# Recognition of a bacterial DUF4258 protein by a nanobody

The nanobody covers a mixed surface of a bacterial DUF4258 domain-containing protein: several strands bearing charged and nonpolar side chains, an adjoining acidic loop, a helix with exposed arginines, and the C-terminal tail. All structures and binding outcomes here are computed predictions, not measurements.

Target sequence: MKRQRWPEWWDWELELSPHLFKRMVDRGFSELDLRMMLEHSRGYRPDIVEGQWVIVTSHRRRTWEVIVEPDFDAERLVVITAYPCWES

Starting nanobody: QVQLVETGGGLVQAGGSLRLSCVASGGTSSIKTIGWFRQAPGKERDFVAGIRWYDDSTYYQDSVKGRFTISRDNAKNTVYLQMNSLKPEDTAVYYCKALVALPTGSGDVEDVWGRGTLVTVSS

Backbone model:
């Protein structure tokens, strides 16, 4: 399946939510890892939470998902969380 | 609170088949994925297969591709794992896991696990 076109907010500057830093420790990824995951993402879809999006990517040879929320007022992409998709 | 109950485990001879069921109840609108994991004695819990609630897309561990099929019955809030061509190395306790969105506004997730069902494959 071909990759969809990226939405307008894809190139917006990232804002890292306060809770994301806790998840970095809990789930073992750094801000650099996060930026690499986003840069090498394979696709995206709407999240179950309205206004948020799931970015499909990889980290350490596993499928990961990054949850983001575009802030149209600030033109920033808020990173909510990231997690391994099929393994805990 | 999402709760998961697995059924369908048992003893089967190599080459045989079993179908596992995972029935989800409570807050099921919050489920993002359901997956099957297994743990053999003395080993770590390993991913087997998963299904995404959004679009029913599926994923499989390489060792089970072509033999196992994960599927879903939305009307019953049930996920199935059809296991064919079973081998002794498939012997394990099989767990259902749900990836569940945390309460409104968070966007973060948590894991919910079932209690497991034993599958024994004899040679």
């Amino acid at each position: 399946m071909k990759r969809q076109r990226w939405p307008e907010w894809w190139d917006w500057e990232l804002e890292l939510s306060p809770h994301l830093f806790k998840r970095m420790v809990d789930r073992g990824f750094s801000e650099l890892d996060l930026r690499m995951m986003l840069e090498h993402s394979r696709g995206y879809r709407p999240d179950i939470v309205e206004g948020q999006w799931v970015i499909v990517t990889s980290h350490r040879r596993r499928t990961w998902e990054v949850i983001v929320e575009p802030d149209f007022d600030a033109e920033r992409l808020v990173v909510i969380t990231a997690y391994p998709c099929w393994e805990s | 609170q999402v709760q998961l109950v697995e059924t369908g485990g048992g003893l089967v001879q190599a080459g045989g088949s079993l179908r596992l069921s995972c029935v989800a109840s409570g807050g099921t609108s919050s489920i993002k994925t359901i997956g099957w994991f297994r743990q053999a004695p003395g080993k770590e819990r390993d991913f087997v297969a998963g299904i995404r609630w959004y679009d029913d897309s599926t994923y499989y561990q390489d060792s089970v591709k072509g033999r196992f099929t994960i599927s879903r019955d939305n009307a019953k809030n049930t996920v199935y794992l059809q296991m064919n061509s079973l081998k002794p190395e498939d012997t394990a306790v099989y767990y259902c896991k749900a990836l569940v969105a945390l309460p409104t506004g968070s966007g973060d997730v948590e894991d919910v696990w079932g209690r497991g069902t034993l599958v024994t494959v004899s040679s």

Residues are numbered sequentially along each chain, without an antibody numbering scheme. Every change is made in the binder, and each mutant is built on and compared with the reference, the best design so far.

## Mutant 1

T33A, Y54D and V109L make a far poorer predicted binder than the starting design. In the reference, Thr33 (CDR1), Tyr54 (CDR2) and Val109 (CDR3) rest against the target's Trp86, Arg45 and Tyr83, respectively. The mutant cannot be placed reliably, so its contacts are unknown. Shrinking Thr33 and losing the Tyr54 ring may both remove useful surface.

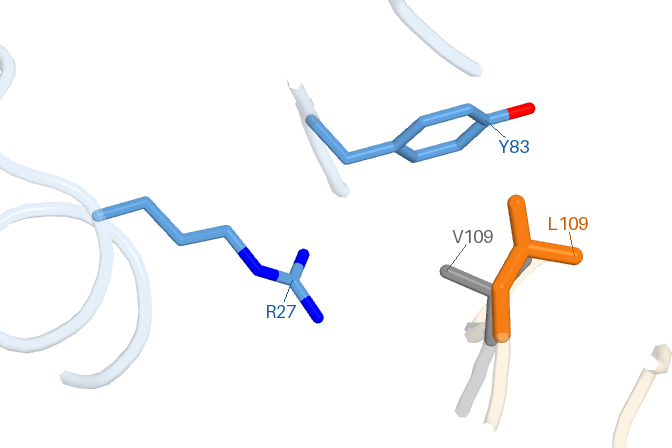
V109L, overlaid on the reference pose near target Arg27 and Tyr83, with the old side chain gray, the new one orange and target residues blue. Throughout, dashed lines are the polar contacts of just the one model drawn; the text counts only contacts that most of the models share.

## Mutant 2

With Y54F, L99I and D108R, predicted binding is greatly reduced, and no dependable pose emerges. Binder Tyr54 loses only its hydroxyl, and CDR3's Leu99, against target Tyr83, changes only its branching. Asp108, also in CDR3, normally forms salt bridges with target Arg23 and Arg27 and a hydrogen bond with Thr81. Putting a positive charge there is the likeliest source of trouble.

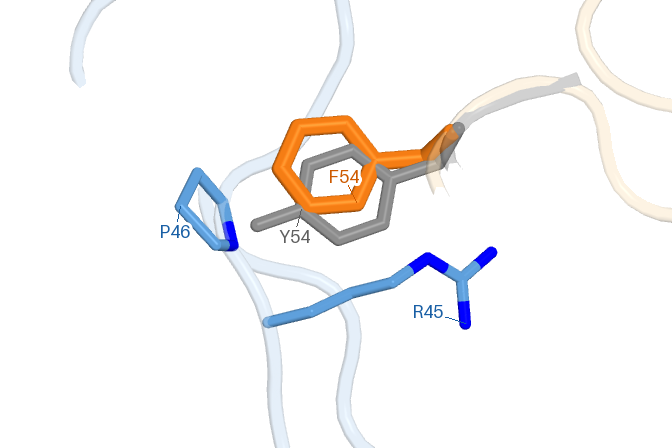
Y54F, overlaid on the reference pose beside target Arg45 and Pro46.

## Mutant 3

The combination K32N, L99W and A101F ranks much worse, leaving the binding mode uncertain. CDR1's Lys32 pairs with target Asp47, touches Ile48 and hydrogen-bonds to Tyr83; the shorter, neutral asparagine cannot keep that ion pair. Large rings replacing CDR3's Leu99 and Ala101 might also crowd target Tyr83 and Ile48.

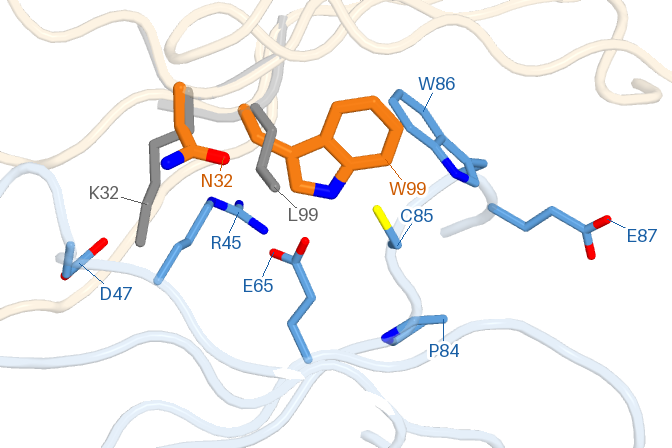
K32N and L99W, overlaid on the reference pose, with target Arg45, Asp47, Glu65 and Pro84 to Glu87.

## Mutant 4

G107D and V109P, both in CDR3, sharply reduce predicted binding. Binder Gly107 skims target residues including Asp47, Ile67 and Ile80, while Val109 meets Tyr83. No trustworthy complex is obtained. An added carboxylate may fit poorly here, and proline could distort the backbone beside the binder's Asp108.

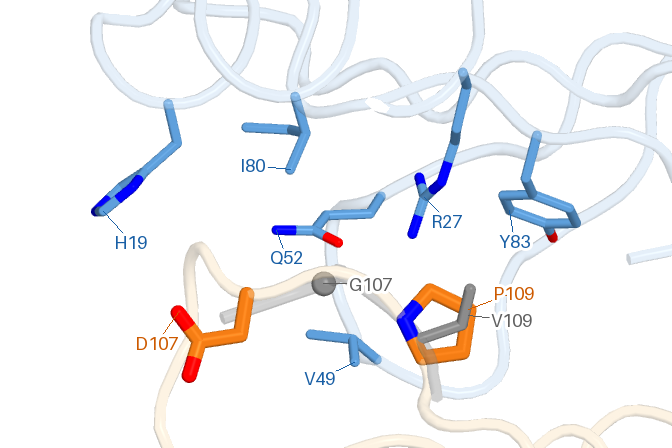
G107D and V109P, overlaid on the reference pose near target Val49, Gln52, Ile80 and Tyr83.

## Mutant 5

A mutant carrying G50L, Y59H and D108N ranks far below the reference and has no well-defined pose. In CDR2, Gly50 grazes target Trp86 and Tyr59 lies against it, so the first two changes alter that ring's surroundings. Asparagine keeps the shape of binder Asp108 but lacks the charge that complements target Arg23 and Arg27, a plausible cost.

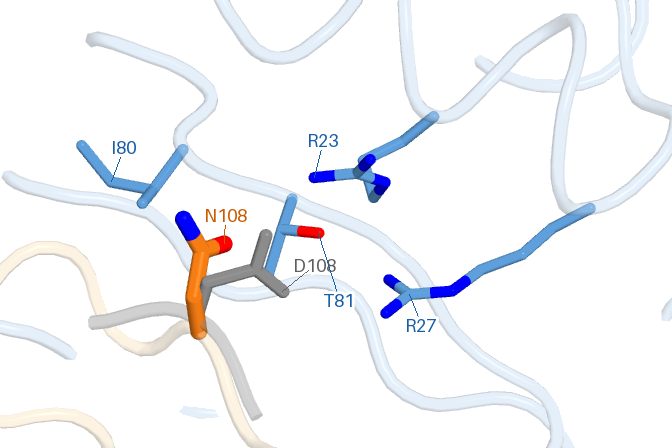
D108N, overlaid on the reference pose among target Arg23, Arg27, Ile80 and Thr81.

## Mutant 6

Y59F, G105H and D111Q leave predicted binding essentially unchanged. Binder Phe59 keeps the contact with target Trp86, suggesting that the ring matters more than the hydroxyl. In CDR3, His105 turns a faint contact with target Gln52 into a backbone hydrogen bond, and Gln111 stays marginal near the tail, as the aspartate is. The starting design remains the reference.

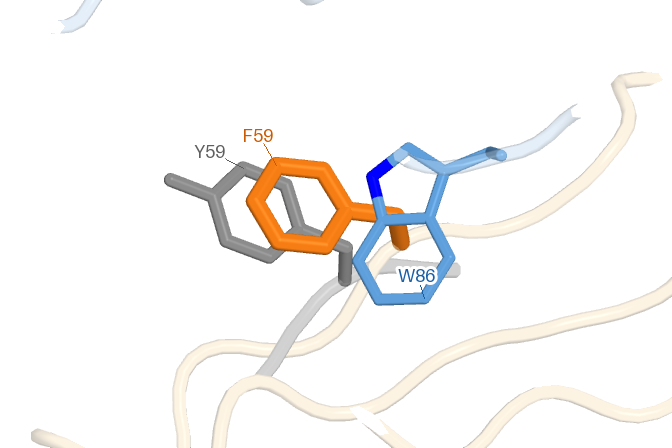
Y59F beside target Trp86.

## Mutant 7

Together, I31T, T33S and D108Y give a much poorer predicted binder whose position is unresolved. The CDR1 changes trim Ile31, which only brushes target Ile48, and Thr33, which meets Trp86. Tyrosine at binder position 108 is more drastic, putting a bulky neutral ring where a carboxylate engages the target's helical arginines.

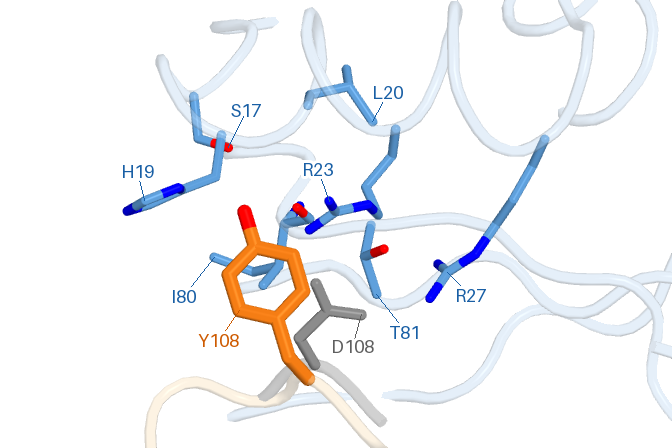
D108Y, overlaid on the reference pose near target His19, Arg23, Arg27 and Thr81.

## Mutant 8

K32T, S106N and G107L rank worse, and the nanobody binds the modelled target differently. Binder Thr32 lacks the lysine's links to target Asp47, Ile48 and Tyr83. In CDR3, Asn106 leaves the vicinity of target Gln52 to hydrogen-bond with Arg45 and Glu65, while Leu107 settles against Arg42, Gly43 and Val56. These contacts belong to another pose and apparently do not repay what is lost.

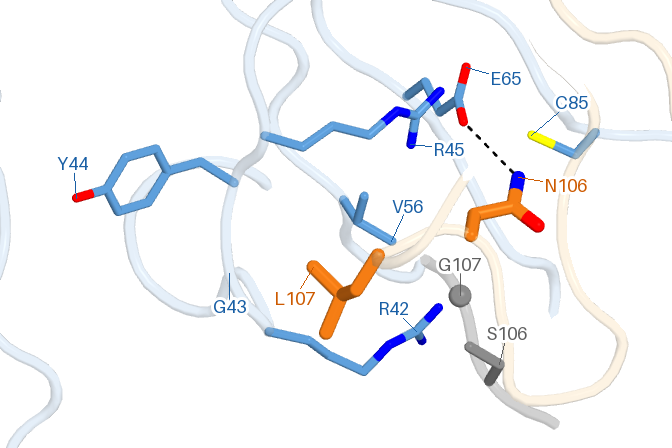
G107L and S106N, with the old binder overlaid on the new pose, near target Arg42, Arg45, Val56 and Glu65.

## Mutant 9

Predicted binding falls steeply with K32Q, R52L and D108Y, and no credible pose is found. All three remove charges that form salt bridges: binder Lys32 with target Asp47, CDR2's Arg52 with Glu65, and Asp108 with Arg23 and Arg27. Their individual costs cannot be separated.

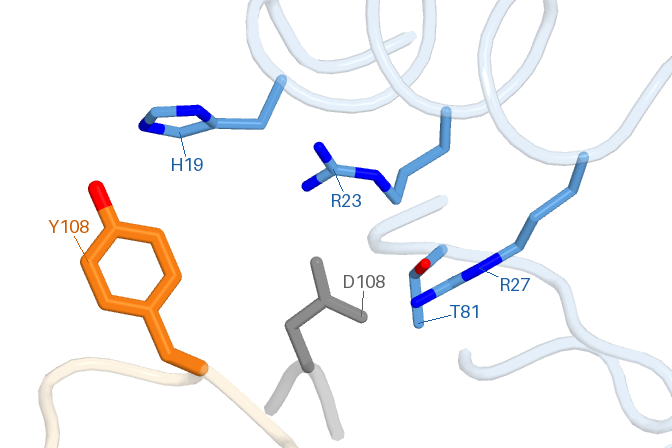
D108Y, overlaid on the reference pose beside target His19, Arg23, Arg27 and Thr81.

## Mutant 10

The CDR3 pair L99V and D111W is a poorer predicted binder, with an uncertain placement. Valine may be too short to reach target Tyr83 as Leu99 does. Tryptophan adds considerable bulk where binder Asp111 only skirts the target's terminal Ser88.

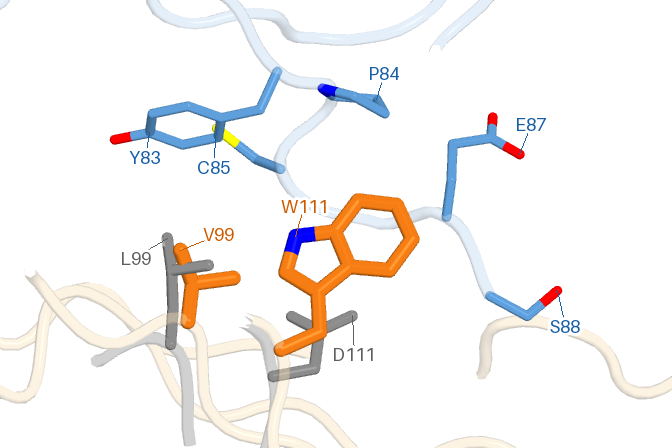
D111W and L99V near target Tyr83, Pro84, Cys85, Glu87 and Ser88.

## Mutant 11

R52L, A101L and G105S improve predicted binding, and this mutant becomes the reference. Binder Arg52 pairs with target Glu65 and touches Trp86, but also sits near the like-charged Arg45. Leucine gives up those contacts and rests against Arg45, possibly relieving repulsion. Binder Leu101 reaches target Val49, whereas alanine only grazes Ile48, and Ser105 makes no lasting contact. Since mutant 9 also carries R52L, that change alone probably does not account for its collapse.

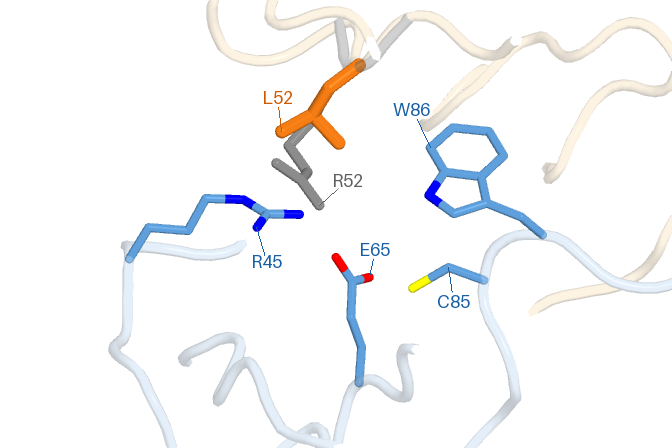
R52L among target Arg45, Glu65, Cys85 and Trp86.

## Mutant 12

K32R and L101R rank better still and are carried forward. The pose shifts, with binder Arg32 retaining the salt bridge to target Asp47 and lying against Tyr83, despite the nearby Arg45. Binder Arg101 trades the leucine's Val49 contact for its own salt bridge to Asp47, a hydrogen bond to Gln52 and contact with Ile48 and Ile67. Arginine's long stem and charged tip seem suited to this partly acidic, partly nonpolar patch. Binder Thr33 also gains a hydrogen bond to the backbone of target Cys85.

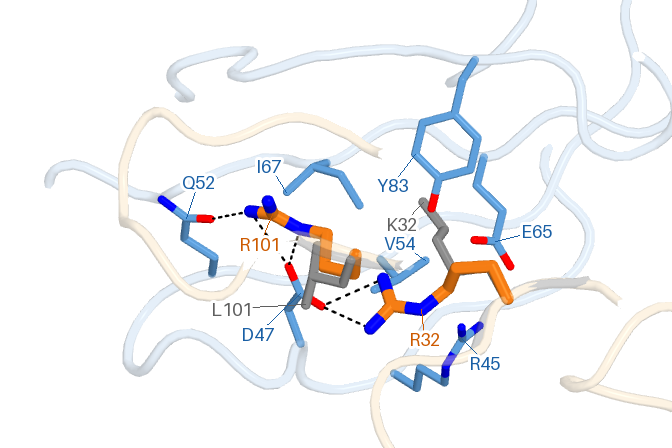
K32R and L101R, with the old binder overlaid on the new pose, near target Arg45, Asp47, Gln52, Ile67 and Tyr83.

## Mutant 13

With T33F, L52S and Y54K, the design ranks far worse. Binder Phe33 touches target Thr63, Glu65, Tyr83 and Cys85 but cannot form the threonine's hydrogen bond. Ser52 loses the leucine's contacts with target Cys85 and Trp86. Lys54 brings a positive charge up to target Arg45 and loses the tyrosine's contact with Val56. Each could contribute.

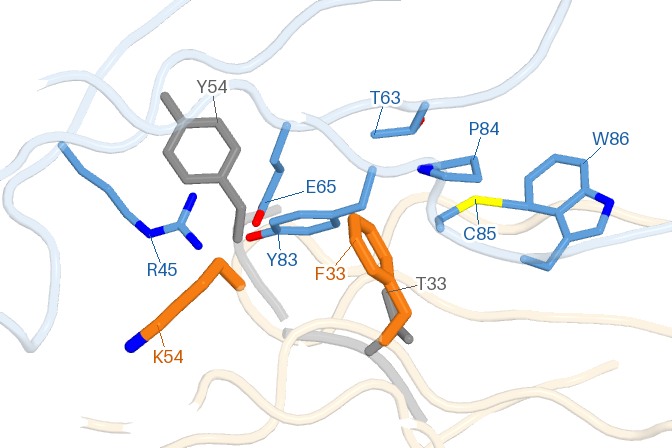
T33F and Y54K near target Arg45, Thr63, Glu65, Tyr83 and Cys85.

## Mutant 14

L52I, T58I and L99W greatly reduce predicted binding. Binder Ile52 keeps target Cys85 but exchanges Trp86 for Thr63, and CDR2's Ile58 loses the threonine's faint contact with Trp86. Binder Trp99 leaves target Tyr83 and merely skims Pro84, Cys85 and Glu87, suggesting that the larger ring fits less well than leucine.

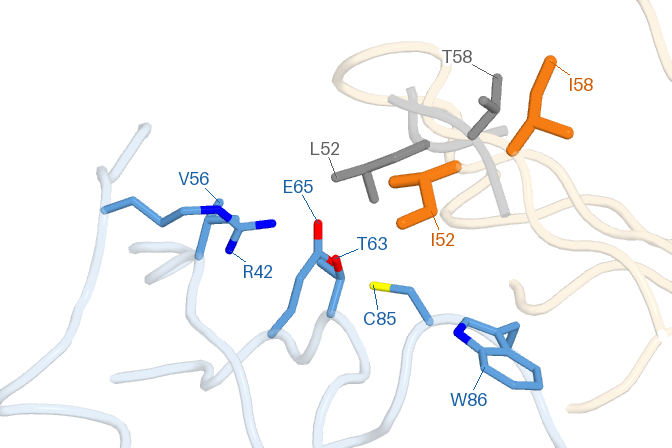
L52I and T58I near target Val56, Thr63, Cys85 and Trp86.

## Mutant 15

The set I51L, S105N and D111Y is a far poorer predicted binder. CDR2's Leu51 remains marginal at target Trp86, and Asn105 keeps the backbone hydrogen bond that Ser105 now makes with target Gln52. Binder Tyr111, unlike the aspartate, reaches target Glu87 and hydrogen-bonds to the Pro84 backbone. A salt bridge from binder Asp55 to target Arg42 disappears, but the contacts do not explain so large a loss.

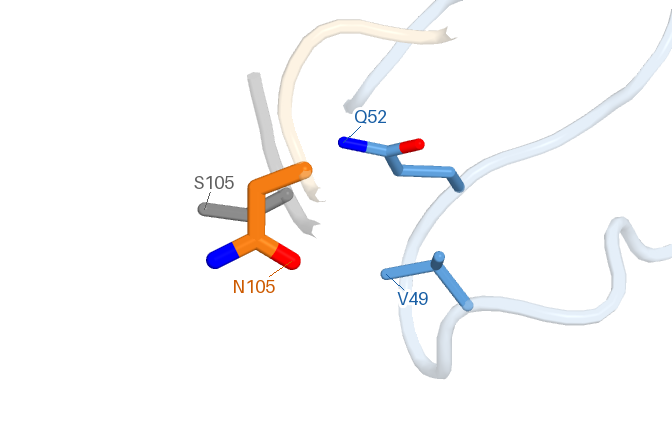
S105N beside target Val49 and Gln52.

## Mutant 16

S30G, G50W and L102A yield a better predicted binder, which takes over as the reference. Where glycine scarcely reaches target Trp86, binder Trp50 lies against it and hydrogen-bonds to the Glu87 backbone. Filling that space is the likeliest benefit, since Gly30 (CDR1) and Ala102 (CDR3), like the residues they replace, only brush the target's Ile48–Val49 region. Binder Arg32 also gains a salt bridge to target Glu65.

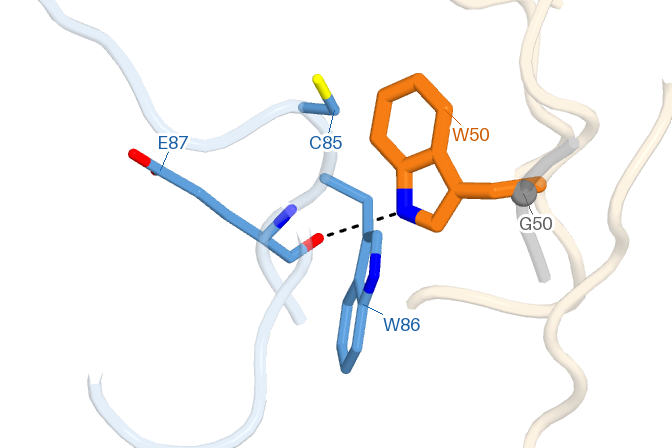
G50W beside target Cys85, Trp86 and Glu87.

## Mutant 17

G30S and T33S rank about level with the reference, which is retained. Binder Ser33 preserves the hydrogen bond to the target's Cys85 backbone while losing threonine's nonpolar contact, so the hydroxyl appears to be the useful part. Restored Ser30 stays peripheral at target Ile48, suggesting that S30G contributes little to the previous gain.

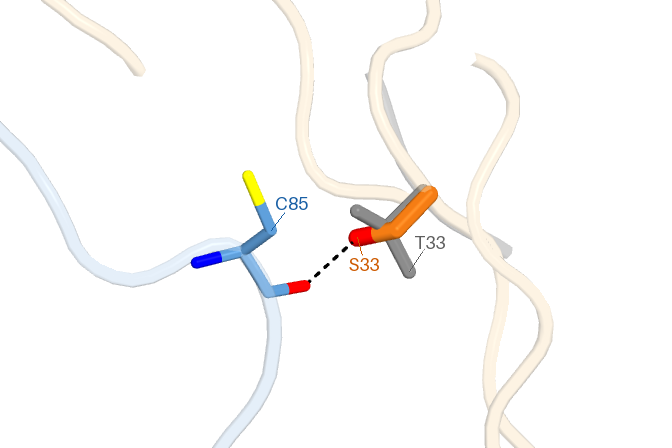
T33S beside target Cys85.

## Mutant 18

Predicted binding is much reduced by G30N, Y54E and P103G. Binder Glu54 has only fleeting contact with target Arg45 and Val56, which tyrosine covers, and it approaches the acidic Glu65. An opposite charge thus seems no substitute for a ring against Arg45. Binder Asn30 and Gly103 remain at the fringe, though losing proline may also loosen CDR3.

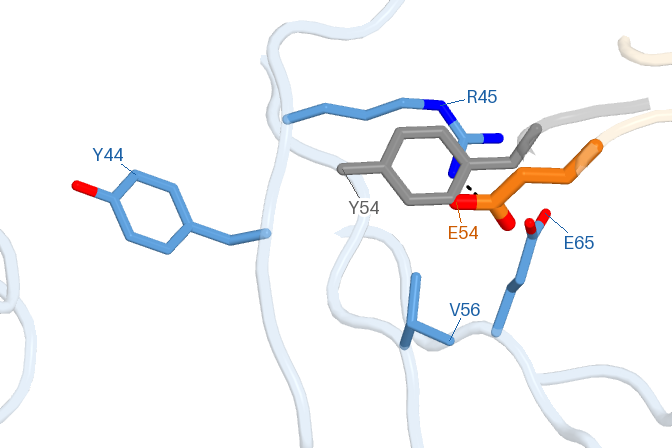
Y54E near target Tyr44, Arg45, Val56 and Glu65.

## Mutant 19

T33M, A102I and T104I rank worse. Binder Met33 contacts target Cys85 and Trp86 but forfeits the hydrogen bond to the Cys85 backbone, consistent with a preference for a small hydroxyl side chain. In CDR3, Ile102 and Ile104 add hydrophobic bulk yet only graze target Val49, much like their predecessors.

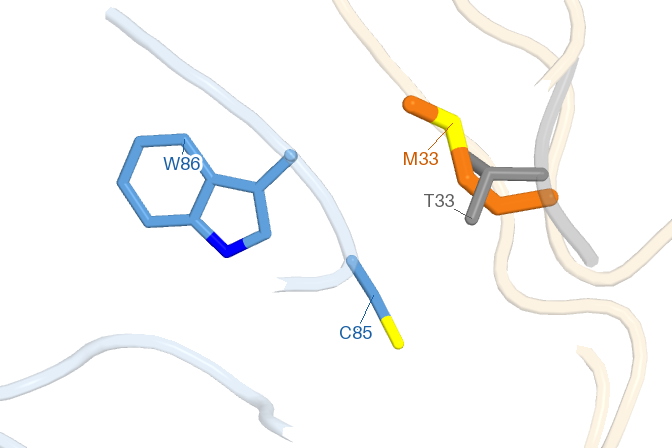
T33M beside target Cys85 and Trp86.

## What the target wants from a binder

Mutant 16 is the best design overall, ranking far above the start with a confidently predicted interface. It carries S30G, K32R, G50W, R52L, A101R, L102A and G105S.

Final nanobody: QVQLVETGGGLVQAGGSLRLSCVASGGTSGIRTIGWFRQAPGKERDFVAWILWYDDSTYYQDSVKGRFTISRDNAKNTVYLQMNSLKPEDTAVYYCKALVRAPTSSGDVEDVWGRGTLVTVSS

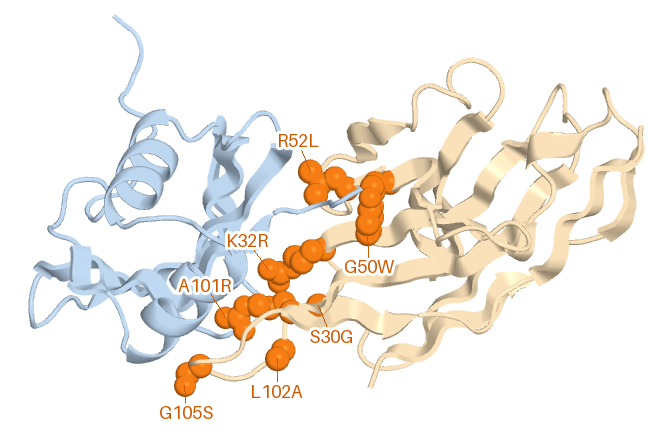
The final complex, with the target pale blue, the binder pale orange and side chains that differ from the start as orange spheres.

Because changes come in groups, the preferences at single positions are inferences. The predictions favor charges matched to local patches: binder Asp108 facing target Arg23 and Arg27, and arginines at binder positions 32 and 101 converging on target Asp47, with Arg32 also reaching Glu65.

Elsewhere they favor closely fitted nonpolar surface. Binder Trp50 and an aromatic residue at 59 meet target Trp86, Leu52 meets Thr63 and Cys85, Tyr54 covers Arg45 and Val56, and Leu99 and Val109 lie against Tyr83. Binder position 33 suits threonine or serine, either of which can hydrogen-bond to the target's Cys85 backbone.

The predictions argue against removing the binder's charge at 32 or 108, placing a charge at 54, replacing Leu99, or adding bulk at 33, 107 or 111. Extra contacts do not suffice, since several mutants gain them and still rank worse.